The target is O-succinylbenzoic acid--CoA ligase from Enterobacteriaceae, possibly a single domain of it.

Target sequence: MTFNDWPWRHWRQRRGEALALRLNNQPLTWRELCARVDALASGFAAQGVMEGQGVALRAYNQPETLLAWLALLQCGARVLPLNPQLPAVLLQALLPALTMQHQLVLNGDVLPGIYRC

Starting antibody Fv, numbered sequentially along each chain: VH: EVQLQESGPSLVKPSQTLSLTCSVTGDSKRILLVSWIRKFPGNKLEYMGYIRYGGKTKYHPSLKSRISITRDTSKNQHYLQLSSVTTEDTATYYCANFFLVYWGEGTLVTVSA VL: DIVLTQSPATLSVTPGDSVSLSCRASQSLDKVLHWYQQKSHESPRLLIKYTTTRLSGIPSRFSGSGSGTDFTLSINSVETEDFGMYFCQQAAVVPTTFGGGTKLEIK

Backbone model:
Amino acid sequence: MTFNDWPWRHWRQRRGEALALRLNNQPLTWRELCARVDALASGFAAQGVMEGQGVALRAYNQPETLLAWLALLQCGARVLPLNPQLPAVLLQALLPALTMQHQLVLNGDVLPGIYRC
Amino acid sequence: EVQLQESGPSLVKPSQTLSLTCSVTGDSKRILLVSWIRKFPGNKLEYMGYIRYGGKTKYHPSLKSRISITRDTSKNQHYLQLSSVTTEDTATYYCANFFLVYWGEGTLVTVSA
Amino acid sequence: DIVLTQSPATLSVTPGDSVSLSCRASQSLDKVLHWYQQKSHESPRLLIKYTTTRLSGIPSRFSGSGSGTDFTLSINSVETEDFGMYFCQQAAVVPTTFGGGTKLEIK
């Protein structure tokens, strides 16, 4: 899958100024959504997320989780969504078994950081 | 939590190389990339650059010929070198994470004969 | 490089006043615009990311708005701890750049 195959990138080119979604009462056009996803993906790539690598996305279902998920997909990552309250013992077993290289923890309002598995 | 601390000399003579260290402590499992930013007298902020996971660097174009950012991941230390300094390089130098959320305290470096 | 022009350069106000700080960009930022506060002898503190999103611990009297090239930081009922410098930052285009700042000072 190439960078230009992602649906949100396609809509930027064709309907860039149209409303894509509202995030915490902020309207985002497709252009603005893509800009935000691009910024996140650039940061994840800078931190070492590479195409084909597994990233455990430990987050509640919230709007920011969607943006992080899209950004990880844009990096070419394999994304495993997990309940952020999963016990550490189970996490220690699960992440190697599923060949996860990274964790991304979304637990608030700080910009997302990548953790090594 | 994550803490960053700049260290190095506070006075550097013109034409010498400014060398600073950023020490990172706290959450050791987080991959923390360090950016360098400086604030000039008069409150102008300039993003200087960073080093990526894997060692590739990105520098502000105006500094590219004089700047070197390196790191020692085993010590959680990051290094800034700026060669051939002039009095115009007098500034407070900060290290911060890639997203500019966690900042060090800053260190004033004066370039003076 | 994207130029961010902040105005006014200085705001002199009495605690309790409400103020607006302007940041204008030389090109569209697609809302990838952040606001920082810096008090004397302190490091910059991120207040608002992506135009409108307050970080945890930032009082609700701070709010951000704008789109395209025009962005505003609003402080509703300024408190004494709010005096200091305020900077905008664009992260839409490499290299990231900052505005020249607005100083908020007591009248």

All structures and binding outcomes here come from computation, not measurement.

## Mutant 1

The swaps are VH I31R + VL T52I + VL L55M. VH I31 rests against target R116, VL T52 hydrogen-bonds to target Q26, and VL L55 grazes target D109. As modeled, the combination impairs binding. The binder shifts, neither new VL residue keeps a steady contact, and VH R52 loses a hydrogen bond. VH R31 sits near target R116, so charge repulsion may add to the cost.

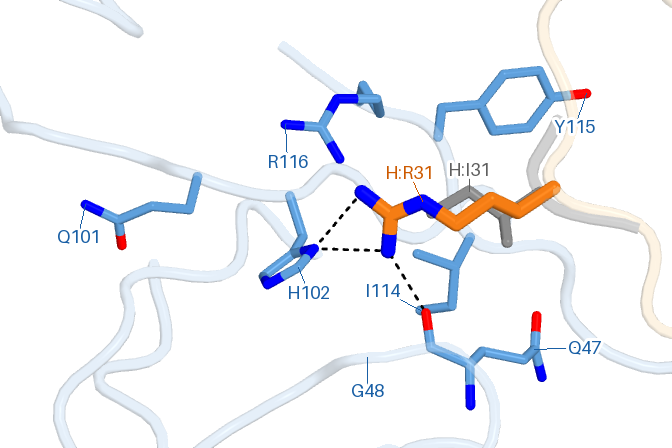
VH I31R near target I114, Y115 and R116, with the old side chain gray, the new one orange and the target blue. Throughout, dashed lines are the polar contacts of just the one model drawn; the discussion ignores those that don't recur across predictions.

## Mutant 2

VH R52Y replaces a CDR-H2 arginine that touches target A46 and hydrogen-bonds to the backbone of target A45. For this variant, predicted binding strength shrinks sharply. No reliable pose emerges; a rigid ring may fit poorly against this helix end.

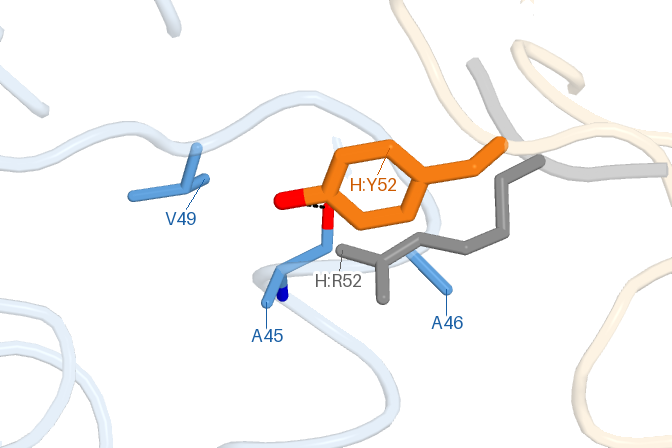
VH R52Y beside target A45, A46 and V49.

## Mutant 3

VH K29R + R52S + Y102H changes all three VH loops. K29 skims target I114 to R116, R52 meets target A45 and A46, and Y102 has no steady contact. The set seems to enhance predicted affinity and becomes the working design.

VH S52 still touches target A46, while the other two positions engage no more than before. VH L32 and F98 gain contact with target Q47, and VH F99 with target L40. A shorter residue at 52 may let the loops settle closer, though no swap is tested alone.

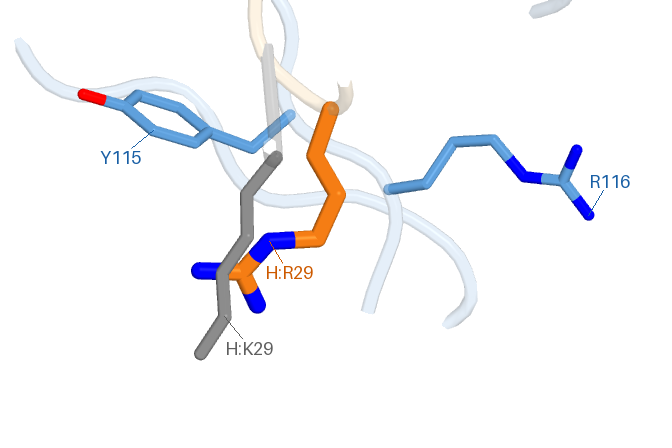
VH K29R beside target Y115 and R116.

## Mutant 4

Next is VH S52P + VH Y53F + VL K31E. VH S52 touches target A46, and VH Y53 hydrogen-bonds to target A46 and R116. VL K31 bonds to the target P27 backbone and forms a salt bridge with target E32. Computed affinity turns out much lower, with no dependable pose. Any swap could contribute: proline constrains the loop, phenylalanine lacks the hydroxyl, and glutamate would face another acid.

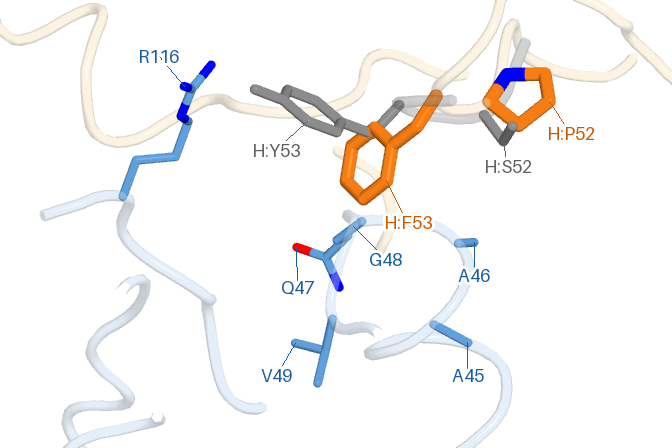
VH Y53F + S52P overlaid on the earlier pose, near target A46, Q47 and R116.

## Mutant 5

VH Y50K replaces a ring lying against target A46. This mutant is predicted to bind far more loosely than the working design. It cannot be placed with confidence, perhaps because a charge is poorly accommodated beside alanine's methyl group.

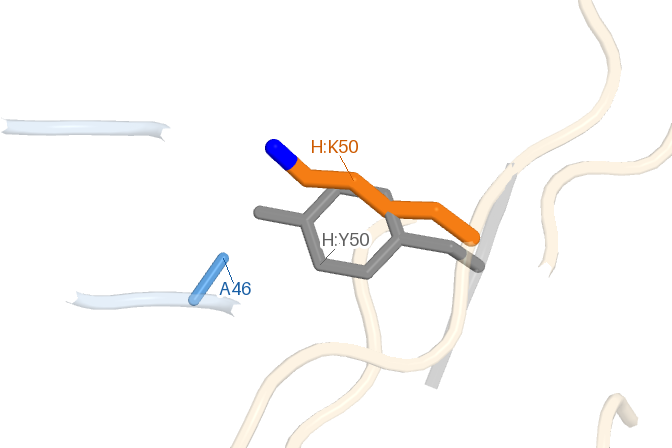
VH Y50K overlaid on the earlier pose, beside target A46.

## Mutant 6

VH S52K + VH F98Y + VL V32P alters helix-facing residues. VH S52 touches target A46, VH F98 covers target G43, A46 and Q47, and VL V32 meets target A35. In the model, binding is badly impaired. The antibody docks differently, with VH K52 at target Q62 and E64, VH Y98 at P112 and VL P32 grazing V110. The swaps together apparently spoil the fit to the helix.

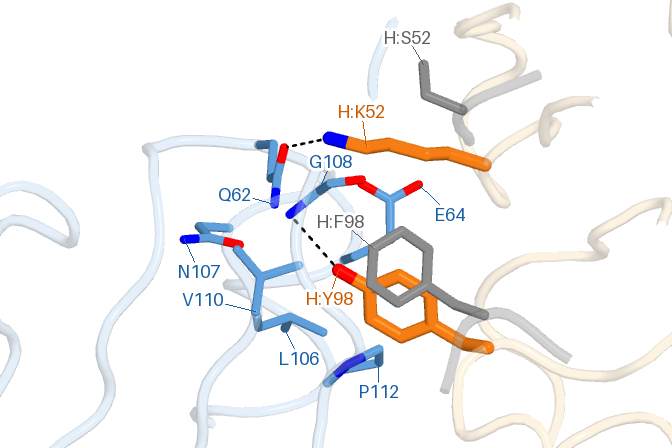
VH F98Y + S52K near target Q62, E64 and P112, with the old binder overlaid on the new pose.

## Mutant 7

VH F99W enlarges a CDR-H3 ring that sits among target L40, G43, F44, L111 and P112. Predicted binding strength persists at about the same level, and the working design keeps F99. Tryptophan holds these contacts except P112, so this hydrophobic patch seems to accept a larger ring without rewarding it.

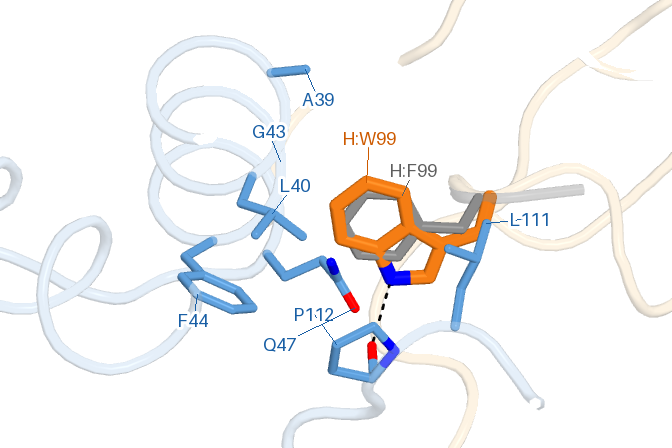
VH F99W among target L40, G43, F44, L111 and P112.

## Mutant 8

VL S56G removes a side chain that touches target D109. It seems to leave computed affinity essentially intact and is not adopted. Glycine makes no steady contact, suggesting that the serine contributes little.

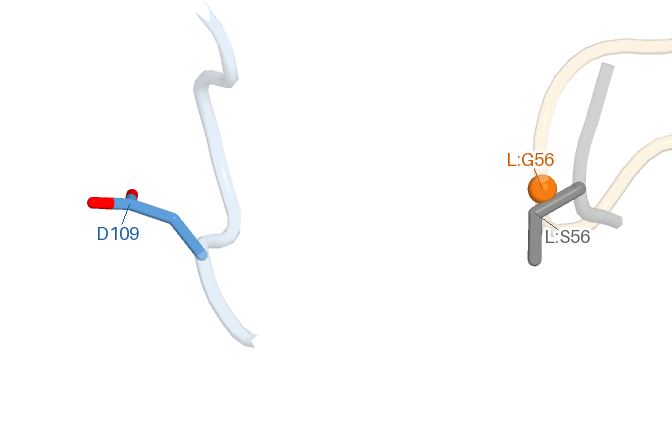
VL S56G beside target D109.

## Mutant 9

In VH D27K + VH F98T + VL T51I, VH D27 and VL T51 only brush target Y115 and Q26, respectively, while VH F98 lies across target G43, A46 and Q47. Predicted affinity comes out far lower, without a trustworthy pose. Losing the ring is a plausible cause, since threonine covers much less helix surface, but that swap is not isolated.

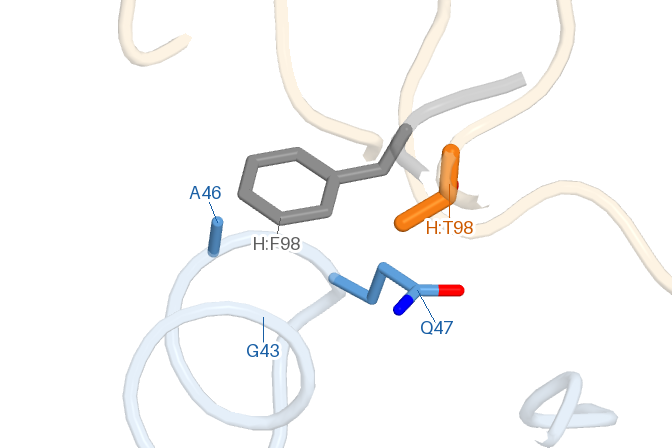
VH F98T overlaid on the earlier pose, near target G43, A46 and Q47.

## Mutant 10

The swaps are VH R29S + VH R30L + VL S28A. VH R29 skims target I114 to R116, VH R30 lies on and hydrogen-bonds to target Y115, and VL S28 grazes target R31. The mutant is expected to bind more loosely.

VH S29 and I31 form backbone hydrogen bonds with the target strand, and VH L30 touches target G113 and Y115. However, the bond to Y115 disappears, VL A28 disengages, and VH L32 and F98 leave target Q47. These losses presumably outweigh the new pairing.

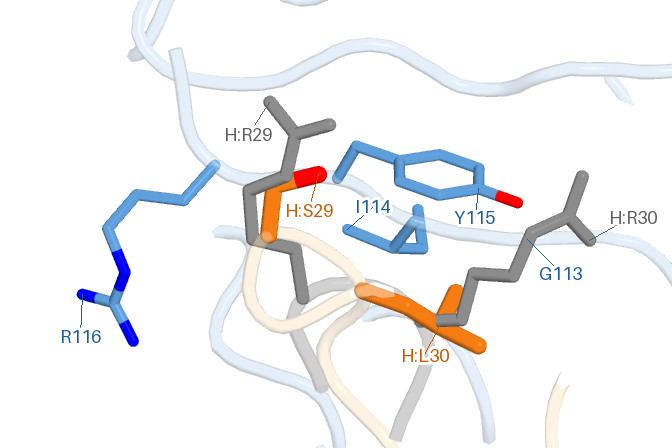
VH R30L + R29S along target G113 to R116.

## Mutant 11

VH R30K + VH L33N + VL L55F changes the residues that bond to target Y115, rest on A46 and Q47, and touch D109, respectively. The modeled effect is a severe loss of binding. VH K30 touches Y115 without the hydrogen bond, VH N33 keeps only Q47, and VL F55 stays on D109. VH Y53 also loses target Q47. The missing bond and reduced nonpolar cover of A46 may both matter.

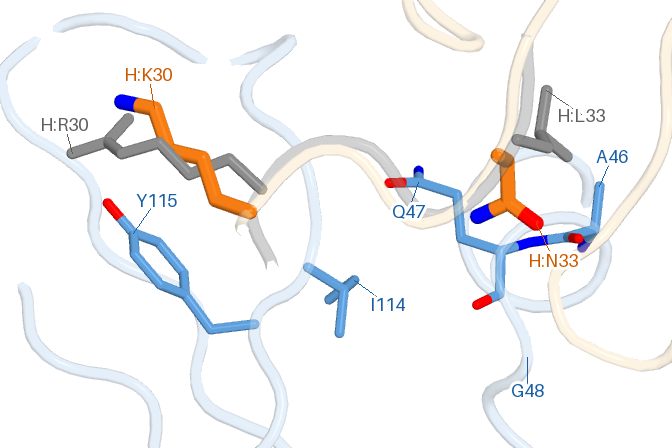
VH L33N + R30K near target A46, Q47 and Y115.

## Mutant 12

VL Y50E replaces a CDR-L2 tyrosine that lies against target R36 and L111 and whose backbone bonds to target Q26. Predicted binding strength drops. The pose changes, bringing VL E50 to target Y115 and R116. Although an acid might complement R36, the ring probably serves better by covering both the arginine's long stem and the leucine.

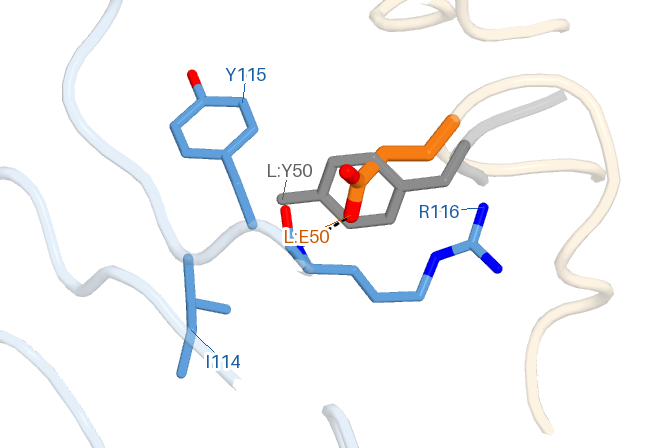
VL Y50E near target Y115 and R116, with the old binder overlaid on the new pose.

## Mutant 13

VH L33A shortens a CDR-H1 side chain that touches target A46 and Q47. It appears to raise predicted affinity and joins the working design. Alanine keeps only A46. VH F98 trades target Q47 for S42, and VH Y50 leaves A46. With fewer contacts overall, the benefit may come from relieved crowding.

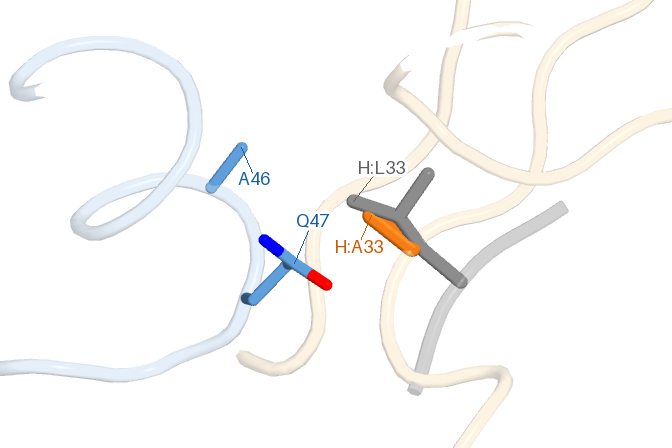
VH L33A beside target A46 and Q47.

## Mutant 14

VH A33N replaces the methyl group resting on target A46. Computed affinity ends up much lower, so alanine stays. Asparagine hydrogen-bonds to the A46 backbone and touches target Q47, but VH L32 loses Q47 and VL K31 loses target Q26. Since leucine is also preferred to it, the cost of burying a polar amide may exceed what its bond returns.

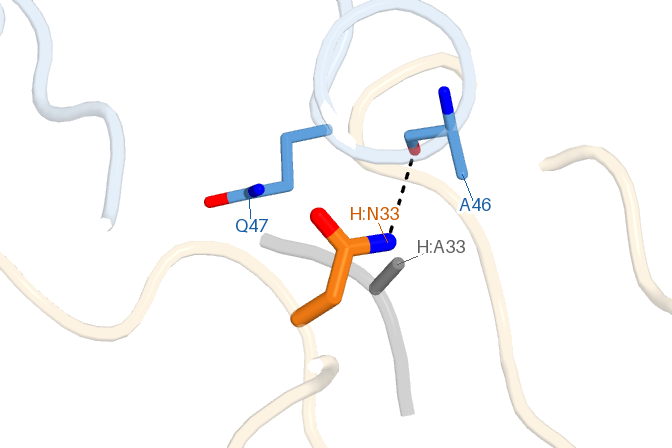
VH A33N beside target A46 and Q47.

## Mutant 15

VH R30F + VL K31H + VL V32Y puts rings at both ends of the interface. VH R30 bonds to target Y115, VL K31 pairs with target E32, and VL V32 touches target A35. The prediction is much looser binding, with no credible pose. Lost polar contacts, excess bulk against the helix, or both could be responsible.

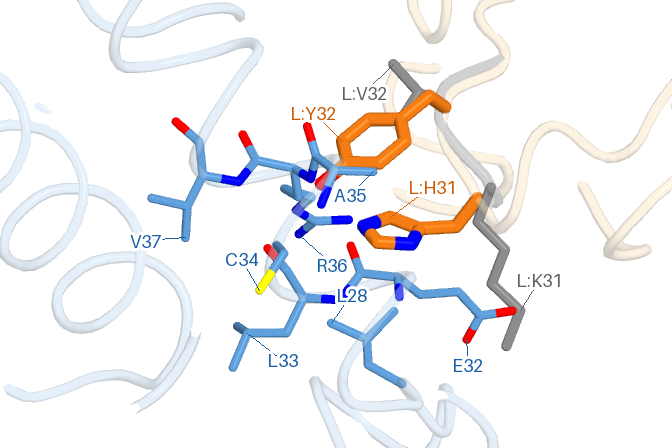
VL K31H + V32Y overlaid on the earlier pose, near target E32, A35 and R36.

## Mutant 16

In VH F98L + VH F99R + VL S28F, the VH rings being replaced cover target S42, G43, A46 and L111, while VL S28 grazes target R31. Modeled binding is greatly weakened, and no pose is convincing. Removing both rings and bringing a charge to a hydrophobic patch is a likely explanation, though the swaps cannot be separated.

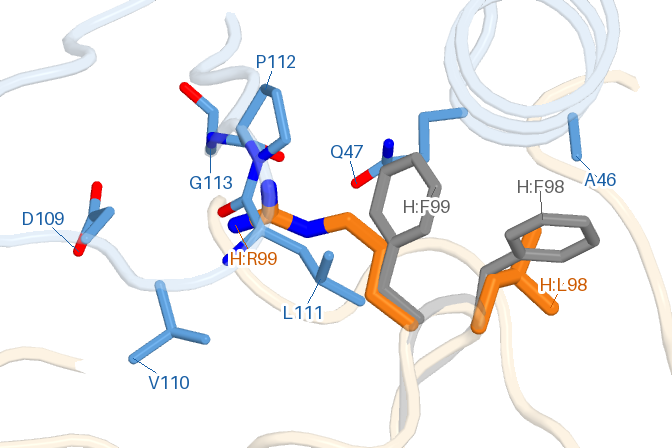
VH F99R + F98L overlaid on the earlier pose, near target A46, Q47 and L111.

## What the predictions favor

The best design is mutant 13, carrying VH K29R + L33A + R52S + Y102H. It is predicted to bind far better than the start, with moderate confidence in its interface.

Final sequence: VH: EVQLQESGPSLVKPSQTLSLTCSVTGDSRRILAVSWIRKFPGNKLEYMGYISYGGKTKYHPSLKSRISITRDTSKNQHYLQLSSVTTEDTATYYCANFFLVHWGEGTLVTVSA VL: DIVLTQSPATLSVTPGDSVSLSCRASQSLDKVLHWYQQKSHESPRLLIKYTTTRLSGIPSRFSGSGSGTDFTLSINSVETEDFGMYFCQQAAVVPTTFGGGTKLEIK

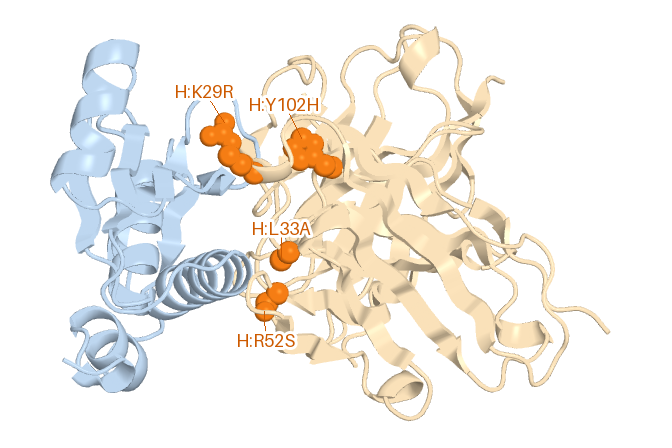
The final complex, with the target pale blue, the binder pale orange and side chains changed from the start as orange spheres.

The predictions favor aromatic cover for the target's exposed helix and L111: phenylalanine at VH 98, phenylalanine or tryptophan at VH 99, and tyrosine at VL 50. Around target A46, they favor a small nonpolar residue at VH 33 and tyrosine at VH 50. Serine at VH 52 belongs to an improving combination.

Polar contacts flank this core: VH R30 with target Y115, VH Y53 with A46 and R116, VL D30 with R31, VL K31 with E32, and VL T52 with Q26. Keeping them looks prudent, although none is tested alone.

The clearest things to avoid are asparagine at VH 33, tyrosine at VH 52, and lysine at VH 50 or glutamate at VL 50. New hydrogen bonds do not appear to compensate for disturbed packing around target A46 and Q47.